Biochemist: The target is a lipocalin-like domain-containing protein from Streptomyces pathocidini, possibly just one domain of it, and the binder is a 90-residue minibinder.

Target: MMVLSAAQLVGTWTLETVTVTRPGSTITLRNPDVSGMLCYSPDHHLLAMIRLSKAPPAAGSFPLPEFIAYAGCAAISGDQIECRVQIGSDRALVGSVQTRMAVLRDHQLHLSTSYMESEAVLTWRKAAS

Starting design: MSKKEKTLERVRKSFSKLVDEYIEEGLPPKFRDIAEVYSALSGPVIDANFTRRVKEEGLDPEEAYKEMMKEFKEGLDEVYDLLKEEQEEE

How does the binder sit?

Structural biologist: Every structure and outcome here is computed by a model, with no binding measured. The binder's second helix runs along the target: V37 meets target V20 and L29, Y38 meets target L52, and N49 hydrogen-bonds to target D90. Its first helix reaches target Y115 and M116, while the third lies against the target's long loop around P56 to L64.

Biochemist: Let's compare each variant with the best design so far, the incumbent, and take residues as the binder's unless we say target. What does Y38L+R52H+E74K do?

Structural biologist: Y38 touches target L52, A55, L64 and P65, hydrogen-bonding to that proline's backbone. R52 sits by target R91 and A92; E74 has no steady partner. Predicted affinity falls sharply, and the binder cannot be placed reliably. Losing tyrosine's reach and hydrogen bond is a plausible cause.

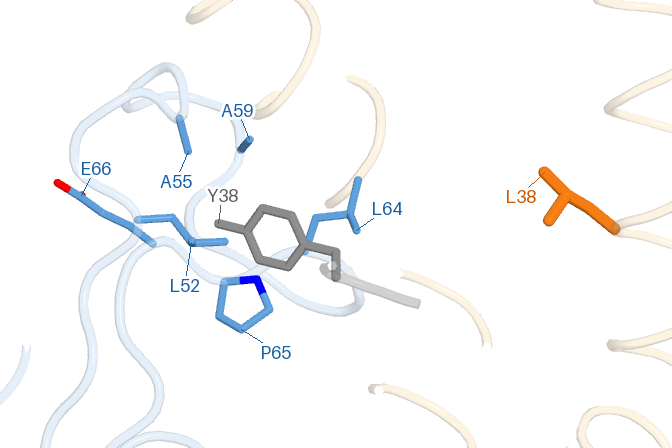
Y38L overlaid on the starting pose near target L52, L64 and P65, with the old side chain gray, the new one orange and target residues blue. Only one of the repeated predictions is pictured each time, with dashes for its possible hydrogen bonds; only those that persist from model to model count as bonds in the text.

Biochemist: And Y38R+N49Q+L82Y?

Structural biologist: Besides that same tyrosine, this replaces N49, which contacts target F62, D90 and A92, and L82, which rests on target A58. Predicted affinity rises greatly, making this the incumbent. R38 lies along target L52 and L64 and hydrogen-bonds to the backbone of target S53. Q49 keeps the asparagine's partners, and Y82 meets target P57. Arginine may suit the loop's carbonyls, and aromatic rings pack well on proline, but no single mutation can take the credit.

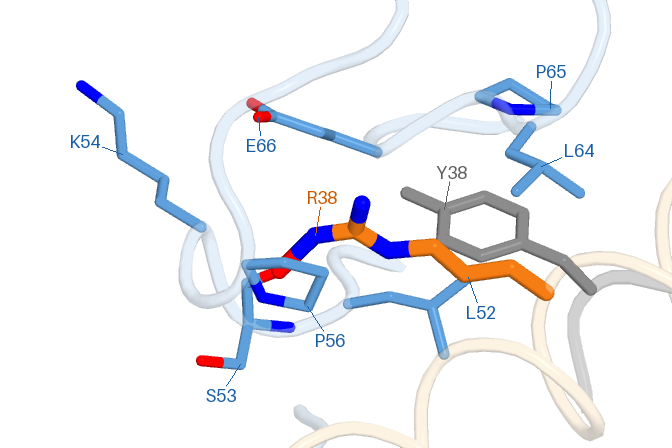
Y38R among target L52, S53, K54 and L64.

Biochemist: What about S16L+V45K+L76V?

Structural biologist: In the incumbent, S16 touches target M116, V45 target D90 and L93, and L76 target P63. There is a large fall in predicted affinity, with no dependable pose. I suspect lysine fits poorly in valine's packed site, despite the nearby aspartate.

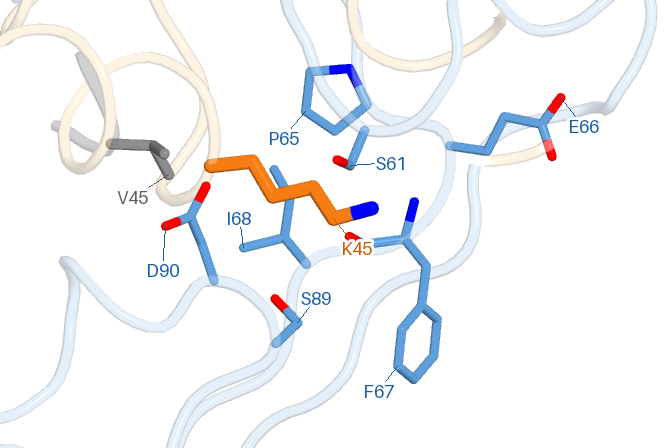
V45K overlaid on the incumbent's pose near target P65, I68 and D90.

Biochemist: Suppose it is S16L+G43M+L76V?

Structural biologist: Two mutations recur, joined by one at G43, which only grazes target Y115. Predicted affinity is about level, so the incumbent stays. L16 covers target Y115 and M116, M43 also reaches that tyrosine, and V76 nearly loses target P63. Since the shared mutations are tolerated here, V45K looks responsible for the previous fall.

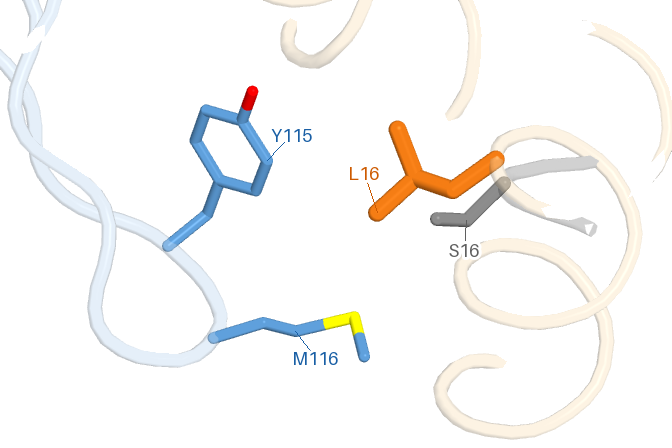
S16L beside target Y115 and M116.

Biochemist: How does Y22F+P44I+V79F fare?

Structural biologist: Y22, in the first helix, leans on target L64, P44 brushes target Q98, and V79, in the third, touches target A59. Predicted affinity hardly moves, and nothing is kept. I44 reaches target I68 and R100, and F79 target A55 and L64, but F22 disengages and V45 loses target L93. Gains and losses may cancel.

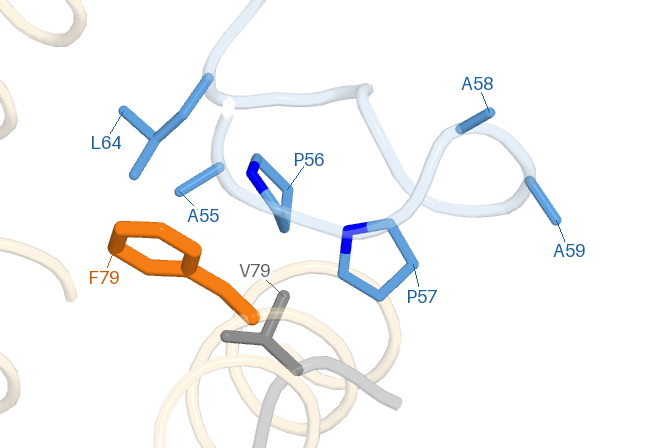
V79F near target A55, A59 and L64.

Biochemist: And S16L+D20Q+V79S?

Structural biologist: S16 and V79 touch target M116 and A59 respectively, and D20 forms a salt bridge with target R22. Predicted affinity rises, and all three mutations join the incumbent. L16 again spans target Y115 and M116, while S79 hydrogen-bonds to the backbone of target A59. Q20 scarcely reaches target R22, which pairs with E36 instead. Because S16L brings no net gain in its earlier combination, the serine's bond is an attractive explanation, though it isn't isolated.

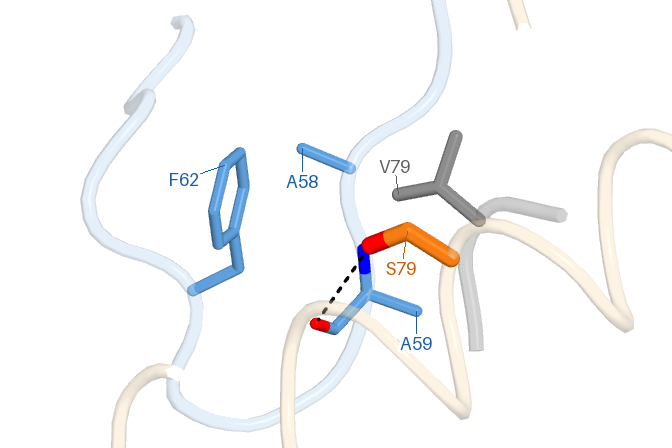
V79S beside target A58, A59 and F62.

Biochemist: What happens with R38K+R52Y+E56K?

Structural biologist: R38 now lies against target L52, L64 and E66 and hydrogen-bonds to the backbone of target S53, K54 and P56. R52 neighbors target R91 and A92, and E56 skims target V94. Predicted affinity falls steeply, leaving the pose uncertain. Lysine keeps the charge but probably cannot reproduce the spread of bonds from arginine's flat, branched tip.

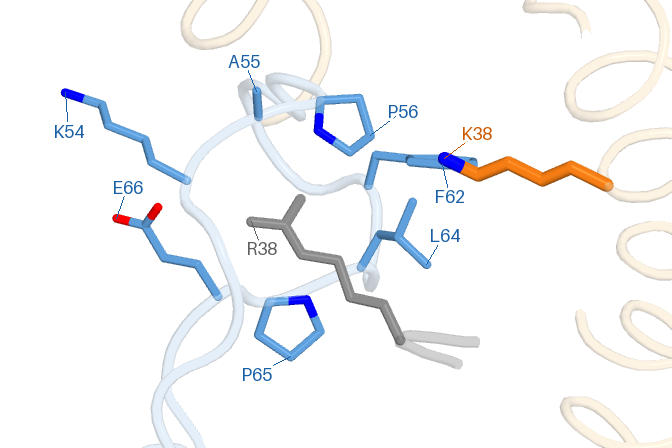
R38K overlaid on the incumbent's pose near target K54, P56 and E66.

Biochemist: What of R38L+G43F+F72I?

Structural biologist: R38 holds the loop, G43 is just within reach of target Y115, and F72 rests on target P63. Modelled affinity falls a long way, and no clear arrangement emerges. Leucine's side chain cannot hydrogen-bond, which may explain it, although removing the ring at 72 or adding one at 43 could contribute.

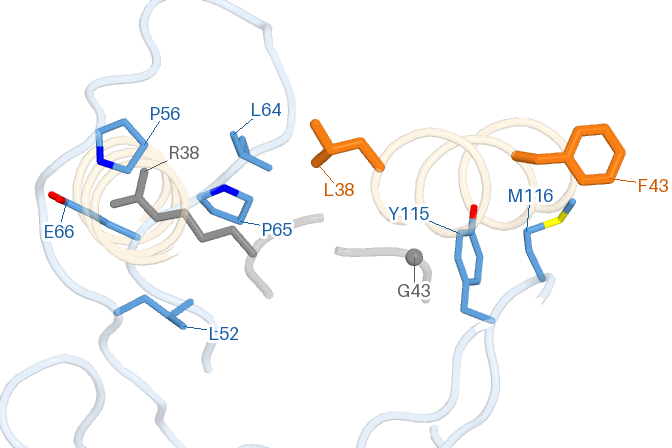
R38L and G43F overlaid on the incumbent's pose near target L52, L64 and Y115.

Biochemist: And Y22W+S42K+Y82M?

Structural biologist: Y22 touches target F62 and L64 and bonds to the backbone of target P57, the proline that Y82 also contacts. S42 bonds to the backbone of target P63. The result is a heavy fall in predicted affinity, without a trustworthy pose. Bulkier residues at 22 and 42 may break both bonds and crowd the loop.

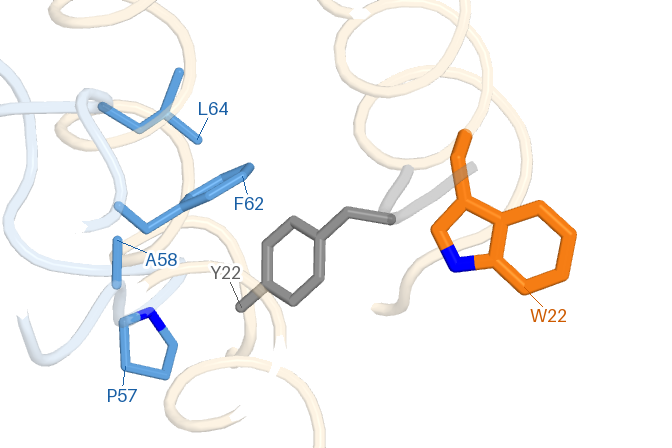
Y22W overlaid on the incumbent's pose near target P57, F62 and L64.

Biochemist: How about R38S+P44M+A48F?

Structural biologist: Alongside the loop-binding arginine, this changes P44, marginally near target Q98 and Y115, and A48, against target A92 and L93. Predicted affinity falls far, and the binder's placement is unresolved. Serine is presumably too short to span arginine's partners, though the other mutations may share the blame.

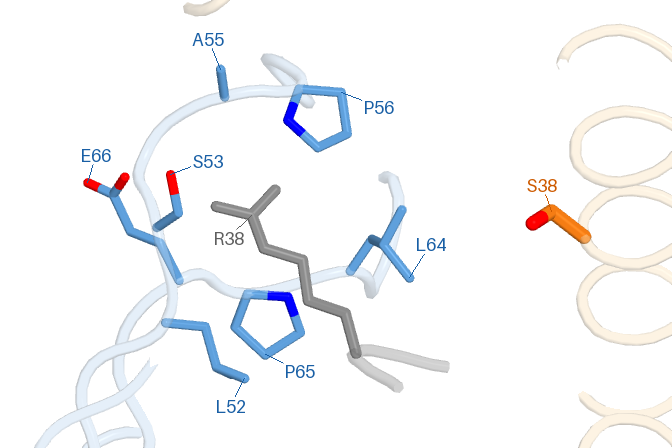
R38S overlaid on the incumbent's pose near target L52, S53 and P56.

Biochemist: What does V45S+D47S+Y82I give?

Structural biologist: V45 sits against target D90 and L93, D47 grazes target Y115, and Y82 covers target P57. Predicted affinity falls. S45 hydrogen-bonds to target D90, S47 has no steady partner, and I82 still touches the proline, while F31 loses target P56. The new bond may not repay the loss of valine's nonpolar packing or tyrosine's broad face.

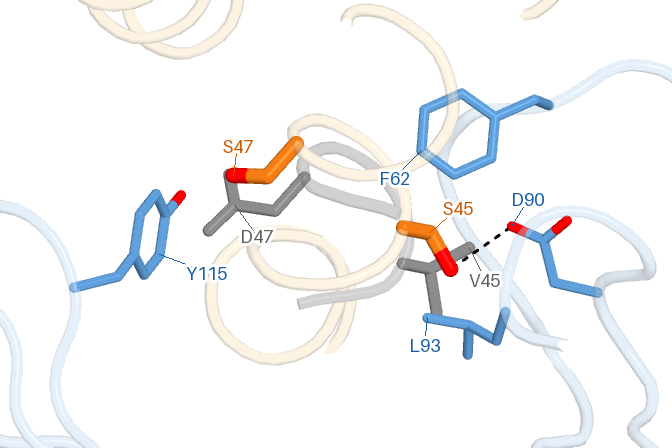
V45S and D47S with target D90, L93 and Y115.

Biochemist: And L16N+D33E+D47G?

Structural biologist: L16 lies on target Y115 and M116, D33 on target I27, and D47 at the interface's edge. Here predicted affinity falls sharply. N16 leaves its patch and only brushes target R22, E33 keeps target I27, and G47 makes no lasting contact. R38 also loses its bond to target S53. Lost hydrophobic packing and a helix loosened by glycine are both plausible causes.

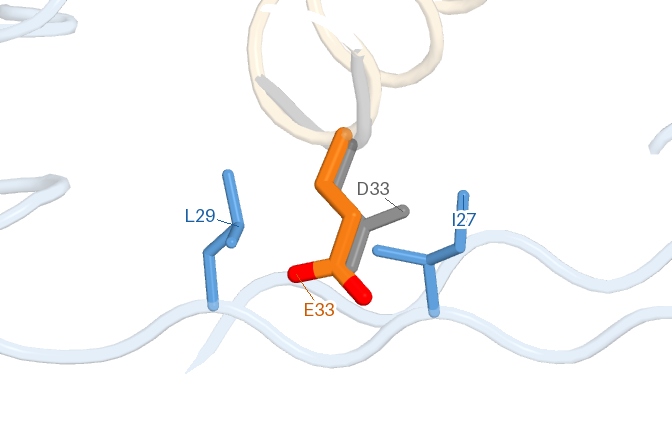
D33E beside target I27 and L29.

Biochemist: What comes of L18A+A48L+E71N?

Structural biologist: L18 and E71 only skim target F62 and S61 respectively; A48 touches target A92 and L93. Predicted affinity is essentially unchanged, and the incumbent stands. L48 adds target S96, N71 meets target F62, and A18 has no partner. However, R12 loses target Y115 and M116, and L16 also loses that methionine, perhaps offsetting the gains.

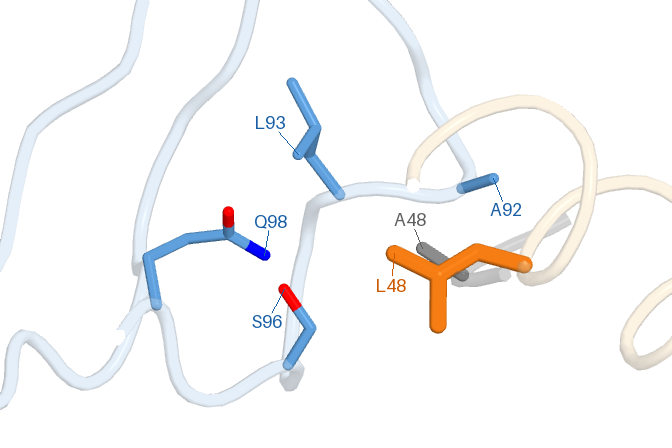
A48L near target A92, L93 and S96.

Biochemist: And V37I+R38A+A48F?

Structural biologist: V37 nestles among target V18, V20, I27 and L29, with R38 on the loop and A48 on the target's short helix. A large fall in predicted affinity follows, and the binder shifts. I37 keeps valine's partners and F48 touches target A92 and S96, but A38 retains only target L64. The missing backbone bonds seem the likeliest cause.

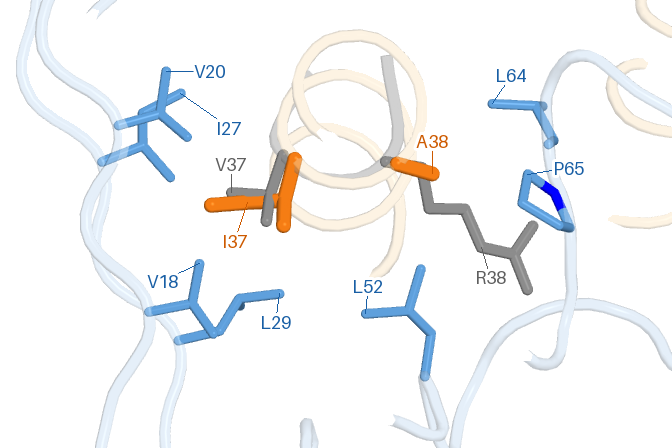
R38A and V37I with target V20, L29, L52 and L64.

Biochemist: What about I34N+D47M+R52D?

Structural biologist: I34 contacts target L29, S53 and P56, D47 is barely engaged, and R52 touches target A92 near the like-charged target R91. Predicted affinity falls severely, with no reliable pose. Aspartate at 52 should relieve repulsion, so I suspect the polar residue in isoleucine's largely nonpolar site, but these effects cannot be separated.

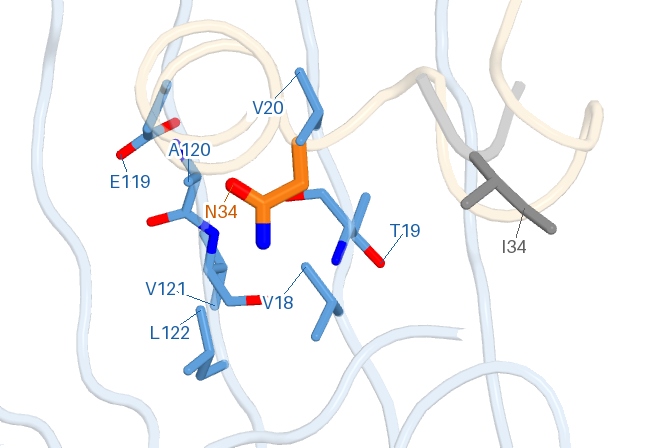
I34N overlaid on the incumbent's pose, with target V18, V20 and L122.

Biochemist: How does R38F+Q49G+R52Y do?

Structural biologist: R38 bonds to the loop and Q49 to target D90, while both Q49 and R52 touch target A92. Expected affinity falls far below the incumbent's, and the model settles on no convincing placement. Phenylalanine and glycine offer no side-chain hydrogen bonds, so two polar anchors probably disappear together.

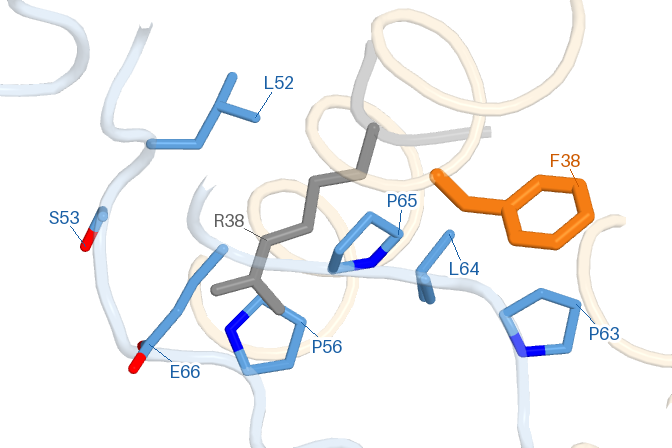
R38F overlaid on the incumbent's pose near target L52, S53 and L64.

Biochemist: And R38Y+S79V+Y82L?

Structural biologist: These restore starting residues where R38 grips the loop's backbone, S79 bonds to target A59, and Y82 meets target P57. Predicted affinity falls steeply, and the pose is in doubt. That suggests these loop-facing residues matter as a group, without showing each one's share.

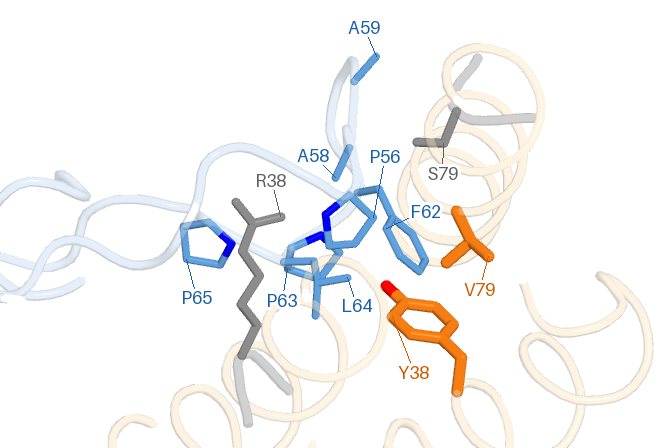
R38Y and S79V overlaid on the incumbent's pose near target P56, A59 and L64.

Biochemist: Which design is best overall?

Structural biologist: The one carrying S16L+D20Q+Y38R+N49Q+V79S+L82Y. Its predicted affinity is far above the starting design's, and its interface is modelled with confidence.

Its sequence: MSKKEKTLERVRKSFLKLVQEYIEEGLPPKFRDIAEVRSALSGPVIDAQFTRRVKEEGLDPEEAYKEMMKEFKEGLDESYDYLKEEQEEE

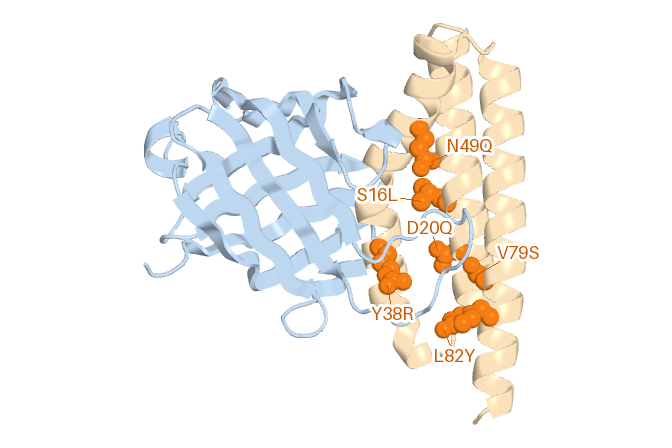
The whole final complex, with the target pale blue, the binder pale orange and side chains that differ from the start as orange spheres.

Biochemist: So what does this target want from a binder?

Structural biologist: The predictions favor holding its long, proline-rich loop through backbone hydrogen bonds and aromatic packing: arginine at 38, small serines at 42 and 79, tyrosines at 22 and 82, and phenylalanine at 72. Around that, they favor nonpolar side chains: L16 on target Y115 and M116, I34 and V37 on the target's strands, and V45 by target L93. An amide at 49 supplies a bond to target D90.

Because the mutations come in groups, these individual preferences remain inferences. Still, every variant replacing R38 loses much predicted affinity, even the one with lysine. The predictions also argue against polar residues at 16, 34 or 45 and against crowding the loop at 22 and 42, while extra hydrophobic bulk at 43, 44 or 48 brings no evident gain.